# Shaping a nanobody against a bacterial lyase-family enzyme

Our target is a bacterial enzyme of the catechol 2,3-dioxygenase-like lactoylglutathione lyase family, with this sequence: MDWKLEVLVIPVSDVDRAKEFYAGKLGFSLDTDFAPNEHFRVVQVTPPGSACSIVFGKGLPTGSQMKGCQFVVADIAAAADQLTGAGIEHSGMVHFADGAQTPGRDPQDADYGTFVFFDDPDGNTWSVQQGKR

Our binder is a nanobody of 119 residues, and it starts like this: EVQLVESGGGLVQPGGSLRLSCAASGRTFGRLIMGWFRQAPGQEREFVALINPSDDSTDYSDSAKGRFTISRDNAKNTVYLQMNSLKPEDTGVYFCAAVVLSRFLQVYWGQGTQVTVSS

A model of the two together, with the target as the first chain:
Amino acid sequence: MDWKLEVLVIPVSDVDRAKEFYAGKLGFSLDTDFAPNEHFRVVQVTPPGSACSIVFGKGLPTGSQMKGCQFVVADIAAAADQLTGAGIEHSGMVHFADGAQTPGRDPQDADYGTFVFFDDPDGNTWSVQQGKR
Amino acid sequence: EVQLVESGGGLVQPGGSLRLSCAASGRTFGRLIMGWFRQAPGQEREFVALINPSDDSTDYSDSAKGRFTISRDNAKNTVYLQMNSLKPEDTGVYFCAAVVLSRFLQVYWGQGTQVTVSS
């Protein structure tokens, strides 16, 4: 039986700011913005090429700031350029050598060897990993 | 599929109390956000109260705060709305709603129960 993770709920303090970040700056598809009143709101966005959506809003079952979630991309240099062009602060490309985070692309350009880290405005953290081309 | 059945509505005088019940049947997870909405004739549905399934935290509209209390009984899959100090402007059809956070957001509605506050 296949298990698919398809909804990730994250905490935000300002729903419009988060919507601008994910749908505006990052260009994720805006699937839903449902607000039957001022106290309940669900905004759902989907990264390009993913079946998993990111959900934020008001009155949602959320915990602490999200840490440790990761995107995989076919071209991490292009992803870093996209973040820079959108005005999003990020680590630049990094890799891990001898257990230490080291600036720059993986020297052998291995699949899954190069990363970029960035945060959203609410301190939810994301990593981006170079996948297969 | 979730089915919702409201009960407890009726005619009450101003200052009176009513307790609404909403029984959920079908598959229920601790992931259902449950709430109450109301609709006066010619008006859109408006939010009244909601309860978060994970920690039982609650939220209320300004008009309900201090007068209404939402609660739930997980063993019975039932959500309650205790309405005190009722006013004529509380008159309307009260709907139970369940919101399922899924890849495609789903909102389930009950048929509604009439609450009438008048002398």
């Amino acid at each position: 039986m296949d298990w698919k993770l398809e909804v990730l709920v994250i905490p935000v303090s300002d729903v419009d700011r988060a919507k601008e970040f994910y749908a505006g700056k990052l260009g994720f598809s805006l699937d839903t913005d449902f607000a039957p009143n001022e106290h309940f709101r669900v905004v759902q966005v989907t990264p390009p090429g993913s079946a998993c959506s990111i959900v934020f809003g008001k009155g949602l079952p959320t915990g602490s700031q999200m840490k440790g979630c990761q995107f995989v991309v076919a071209d991490i240099a292009a992803a870093a350029d996209q973040l820079t062009g959108a005005g999003i602060e990020h680590s630049g490309m990094v890799h891990f050598a001898d257990g230490a985070q080291t600036p720059g692309r993986d020297p052998q350009d291995a699949d899954y060897g190069t990363f970029v880290f960035f945060d959203d405005p609410d301190g939810n953290t994301w990593s981006v990993q170079q996948g297969k081309r | 599929e979730v089915q919702l059945v409201e009960s407890g509505g009726g005619l009450v005088q101003p200052g009176g109390s009513l307790r609404l019940s909403c029984a959920a049947s079908g598959r229920t997870f601790g992931r259902l956000i449950m709430g109450w909405f109301r609709q006066a004739p010619g008006q859109e549905r408006e939010f009244v109260a909601l309860i978060n399934p994970s920690d039982d935290s609650t939220d209320y509209s300004d008009s309900a705060k201090g007068r209404f209390t939402i609660s739930r009984d997980n063993a019975k899959n039932t959500v309650y709305l205790q309405m005190n100090s009722l006013k004529p402007e509380d008159t309307g059809v009260y709907f139970c709603a369940a919101v399922v956070l899924s890849r495609f957001l789903q909102v389930y509605w009950g048929q509604g129960t009439q609450v009438t506050v008048s002398s």

The site is a stretch of the target's β-strands, including Val7, Val9, Asp31, Thr32, Phe34, Val42, Gln44 and Val55. Around it lie loops carrying Glu6, Pro36, Asn37, His39, Phe40, Gly59, Leu60 and Pro61. We number each chain sequentially, without an antibody numbering scheme.

Every structure and binding outcome you will meet here is predicted, and none is measured. We compare each mutant with the best design so far, which we call the reference. At first that is the starting nanobody, which the prediction cannot place reliably on the target.

## The binder's CDR3 and CDR2 loops

We begin in CDR3 with Arg103→Asn. With this substitution, binding is expected to decrease relative to the reference. A long, positively charged side chain becomes short and neutral. Neither design docks convincingly, so we cannot point to a lost contact.

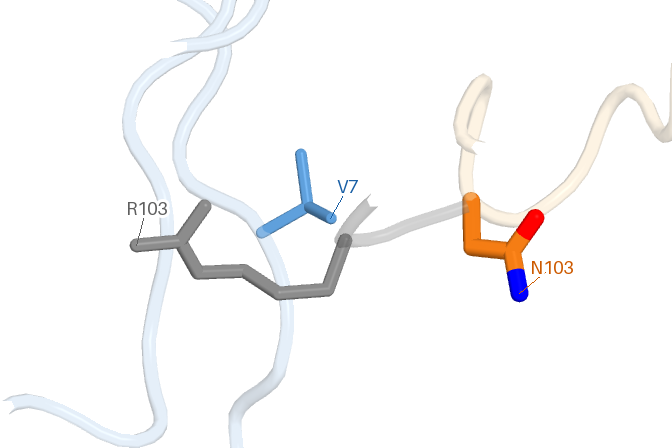
Arg103→Asn near target Val7, with the old binder laid onto the new pose, the old side chain in gray, the new in orange and target residues in blue. These views use one predicted model apiece and draw its polar contacts as dashes; the description keeps to bonds found in a majority of the models.

Now take Asn52→Leu, in CDR2. Predicted affinity stays about the same. An amide that can form hydrogen bonds gives way to a hydrocarbon of similar size, but the pose is uncertain before and after, so we learn little about the position. We keep asparagine.

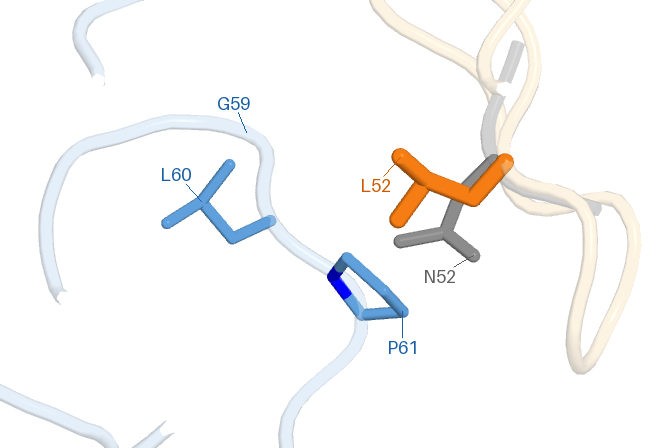
Asn52→Leu with target Gly59, Leu60 and Pro61.

Back in CDR3, given Leu101→His, modelled binding drops. Perhaps this position prefers a nonpolar side chain to a polar ring, though we have no trustworthy pose to check that against. Leucine stays.

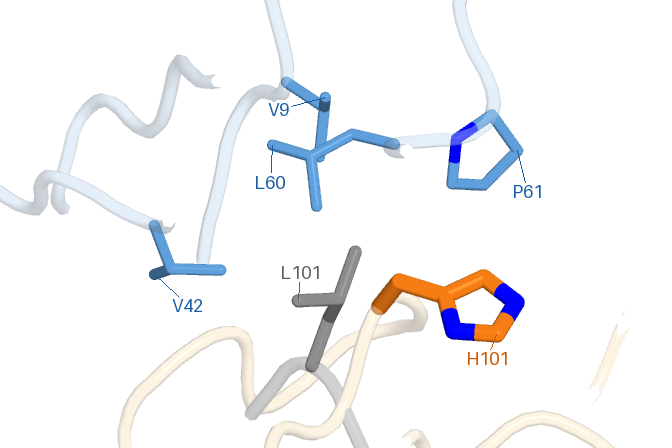
Leu101→His with target Val9, Val42, Leu60 and Pro61.

Further along the loop comes Gln106→Gly. This mutant is expected to far surpass the reference in binding. We now have a credible pose, in which Gly106 only grazes target Thr32. So light a touch can hardly explain the gain. More plausibly, removing the side chain relieves crowding or lets CDR3 bend into a shape that fits the strands. This mutant becomes our reference.

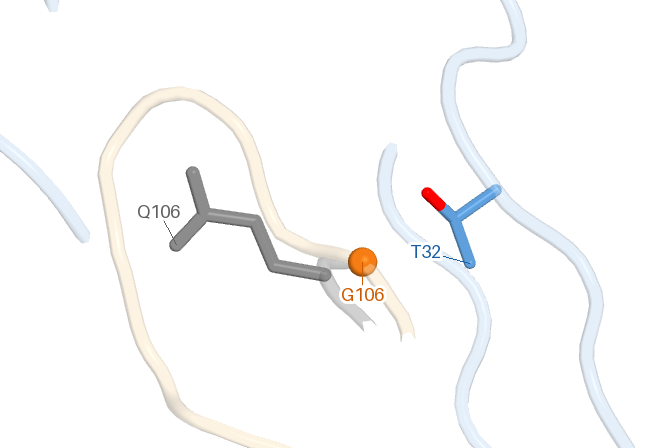
Gln106→Gly beside target Thr32, with the old binder laid onto the new pose.

Nearby, Phe104→His is predicted to be roughly neutral for binding. Phenylalanine brushes target Gln44, and histidine does the same. The position seems to lie at the edge of the interface, where the ring's polarity matters little. The reference is unchanged.

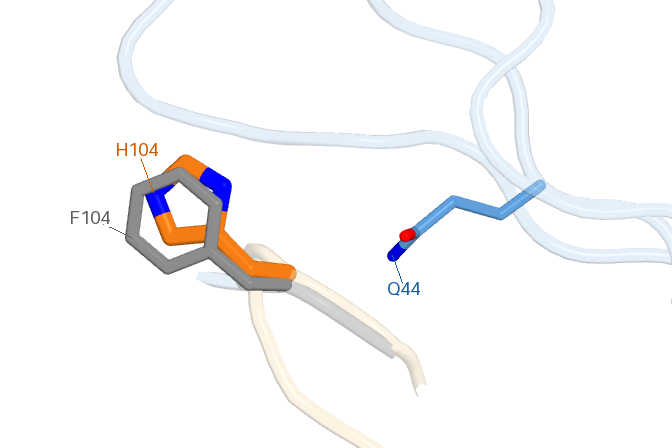
Phe104→His beside target Gln44.

## The target's nonpolar surface

Let's move to CDR1 and Leu32→Phe. Here binding is expected to decrease sharply. In the reference, Leu32 nestles against target Phe40, Leu60 and Pro61, while the mutant has no dependable pose. Both side chains are hydrophobic, so the likely trouble is shape: a larger, rigid ring may not fit where leucine does.

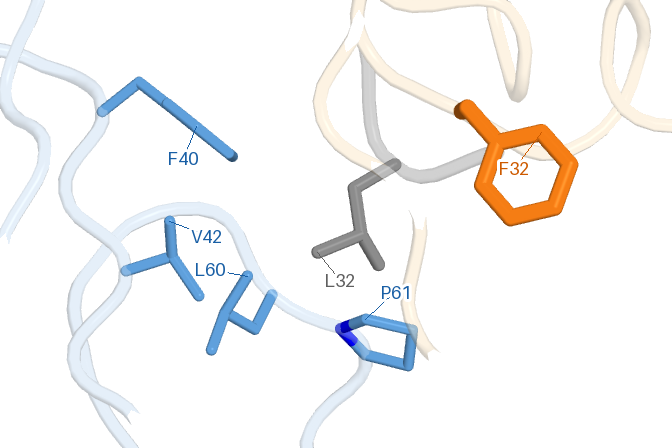
Leu32→Phe with target Phe40, Val42, Leu60 and Pro61.

We return to CDR3 for Leu101→Arg. Predicted affinity goes down a long way. Leu101 rests on target Val7, Val9 and Val55, and with arginine the pose becomes uncertain. Those valines offer a charge nothing to pair with. Taken with the histidine mutant, this suggests that position 101 needs a nonpolar side chain.

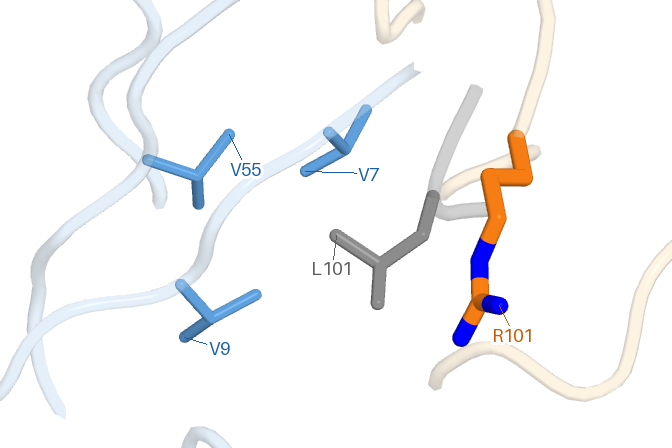
Leu101→Arg with target Val7, Val9 and Val55.

The next mutant combines Asp59→Glu in CDR2 with Val99→Ile and Gly106→His in CDR3. Its modelled binding drops steeply. In the reference, Asp59 hydrogen-bonds to target Asn37 and His39, Val99 lies against Phe34 and Phe40, and Gly106 skims Thr32. The mutant no longer settles on the target. Each substitution adds bulk, and histidine puts a side chain back where removing one helped, but we cannot separate their effects.

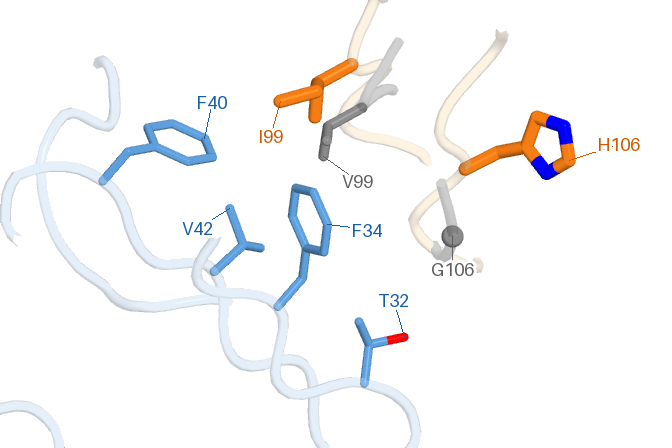
Val99→Ile and Gly106→His with target Thr32, Phe34, Phe40 and Val42.

## Around the target's Phe34 and Phe40

Given Val107→Pro in CDR3, the mutant is expected to bind better than the reference. Both residues sit against target Phe34. Elsewhere, binder Leu50 gains contact with Pro36, while Leu101 leaves Val55 and the backbone of Leu105 loses its hydrogen bonds to Thr32 and Gln44. That exchange does not obviously add up to a gain. Proline may help by restricting the loop's backbone while still offering Phe34 a nonpolar face. We carry it forward with Gly106 as the new reference.

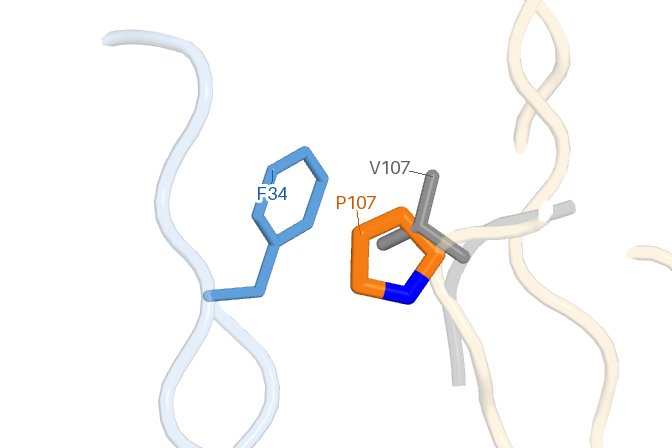
Val107→Pro beside target Phe34.

In CDR1, Ile33→Val is predicted to be unfavorable for binding. The shorter side chain still meets target Phe40, but its neighbor Leu32 loses Phe40 and Pro61. There are gains too: binder Arg27 forms a salt bridge with Glu6, Leu50 reaches Phe40, and the Leu105 backbone bonds to Gln44. In this setting, the rearrangement apparently costs more than it returns, and the reference keeps isoleucine.

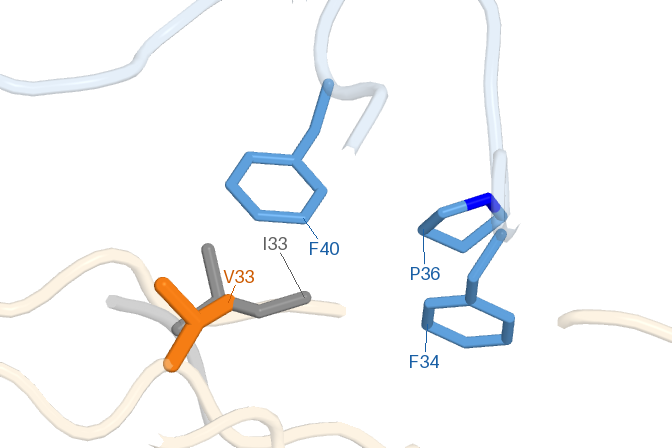
Ile33→Val with target Phe34, Pro36 and Phe40.

## The strands around the target's Gln44

Now consider Ile33→Leu together with Ser102→Leu and Arg103→Tyr. Binding is expected to decrease greatly, and no reliable pose remains. In the reference, Ile33 touches target Phe40, the backbones of Ser102 and Arg103 hydrogen-bond to Gln44, and Arg103 makes a salt bridge with Glu6. Tyrosine cannot supply that charge, and either leucine could disturb the fit. Any of these might be responsible.

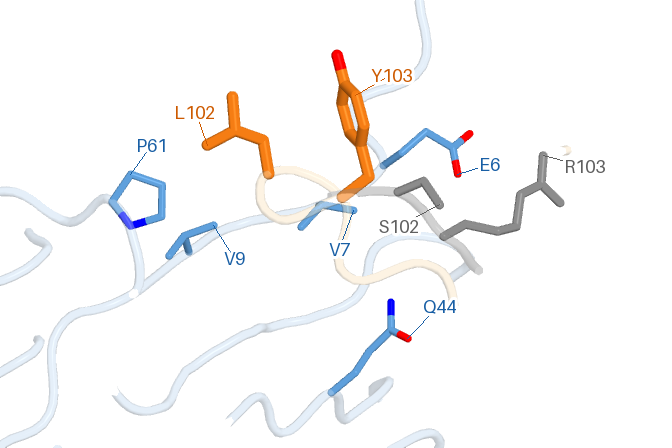
Arg103→Tyr and Ser102→Leu with target Glu6, Val7, Val9, Gln44 and Pro61, the mutant laid onto the earlier design's pose.

Another combination brings Leu50→Gln in CDR2, with Arg103→Ser and Leu105→Glu in CDR3. Predicted affinity goes far down, and again the docking is uncertain. Leu50 normally contacts target Pro36, and Leu105 lies across Val42, Gln44 and Val55. This mutant puts polar groups at both of those largely nonpolar spots and also removes the charge that pairs with Glu6. Each is a plausible cost, though none is isolated.

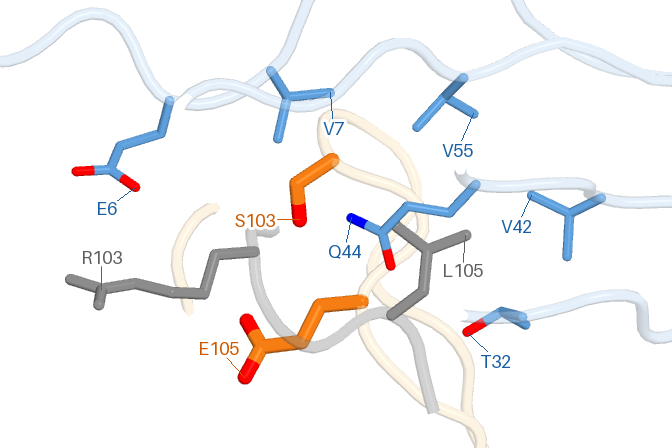
Arg103→Ser and Leu105→Glu with target Glu6, Val7, Thr32, Val42, Gln44 and Val55, the mutant laid onto the earlier design's pose.

## The rim of the interface

Given Thr58→Ile in CDR2, computed binding drops. Neither residue makes lasting contact with the target, so the effect is presumably indirect. Binder Leu50 gains Phe40, Asn52 bonds to the backbone of Gly59, and Asp59 presses against His39. Meanwhile Leu32 loses Phe40 and Pro61, and Leu101 loses Val7. These shifts alone do not explain the decline. We keep threonine.

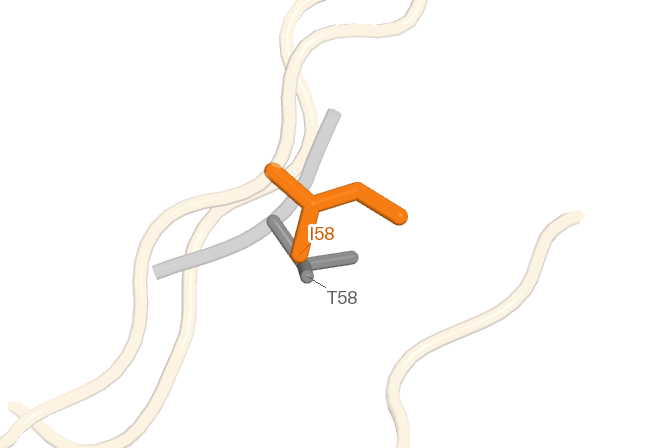
Thr58→Ile, with no target residue close enough to be drawn.

Given Pro107→Ile, the mutant is expected to fall far short of the reference. Isoleucine still contacts target Phe34, and binder Arg103 picks up Ala51. However, framework Phe37 comes away from Phe34, and Leu50 from Pro36. Valine and isoleucine both reach Phe34, yet both fare worse than proline. We can infer that proline's compact ring or constrained backbone helps the surrounding residues sit properly.

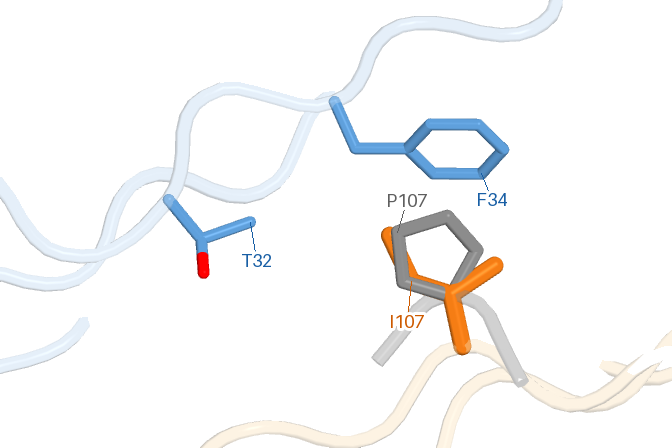
Pro107→Ile with target Thr32 and Phe34.

Now we combine Ile33→Val in CDR1, Ser54→Phe in CDR2 and Phe104→Asn in CDR3. Together they are predicted to be favorable for binding. Val33 keeps the contact with target Phe40, and position 104 has no stable partner before or after. Ser54 also had none, but Phe54 lies against Pro61, a natural pairing of aromatic ring and proline. Binder Leu101 moves from Val7 to Pro61, Leu50 gains Phe40, and Asn52 bonds to the Gly59 backbone, while Leu32 lets go of Phe40 and Pro61.

Remember that Ile33→Val alone scored worse, with the same loss at Leu32. New packing around Pro61 may compensate here, but we cannot credit any single substitution. This mutant becomes the reference.

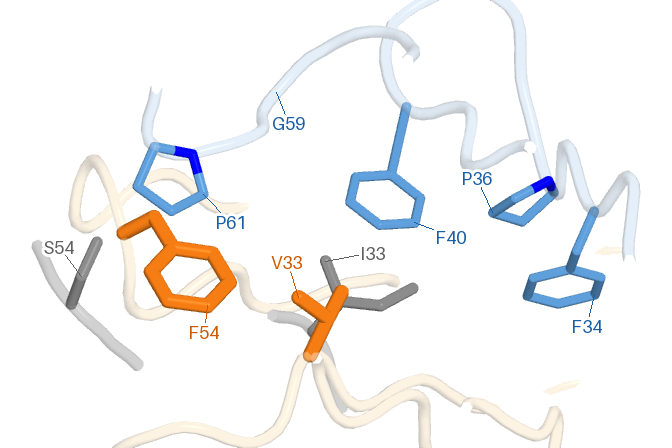
Ile33→Val and Ser54→Phe with target Phe34, Pro36, Phe40, Gly59 and Pro61.

## What this target asks of a binder

That last mutant is our best design overall. It carries Ile33→Val, Ser54→Phe, Phe104→Asn, Gln106→Gly and Val107→Pro, has a confidently modelled interface, and is predicted to bind far better than the start.

Here is its sequence: EVQLVESGGGLVQPGGSLRLSCAASGRTFGRLVMGWFRQAPGQEREFVALINPFDDSTDYSDSAKGRFTISRDNAKNTVYLQMNSLKPEDTGVYFCAAVVLSRNLGPYWGQGTQVTVSS

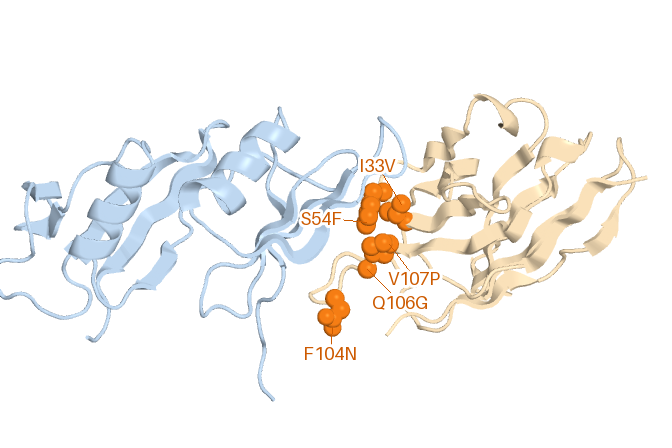
The whole final complex, with the target in pale blue, the binder in pale orange and the side chains that differ from the start as orange spheres.

The predictions favor a broad nonpolar face. Binder Phe37, Val99 and Pro107 gather on target Phe34, while Phe37 and Phe47 cover Pro36. Val33 and Leu50 meet Phe40, Phe54 and Leu101 meet Pro61, and Leu105 lies over Val42 and Val55.

They also favor well-placed polar anchors. Binder Arg103 now forms its salt bridge with target Asp31, packs against Glu6, and hydrogen-bonds to Thr46 and the Ala51 backbone. Asp59 bonds to Asn37 and His39, and Asn52 to the Gly59 backbone. The CDR3 backbone itself engages Gln44 through positions 102 and 103, and Thr32 through Gly106.

The clearest preferences are for glycine at 106 and proline at 107, which probably shape CDR3 to fit the strands, while position 104 appears tolerant. The predictions argue against a polar or charged side chain at 101, an aromatic ring at 32, isoleucine at 58 and giving up the arginine at 103.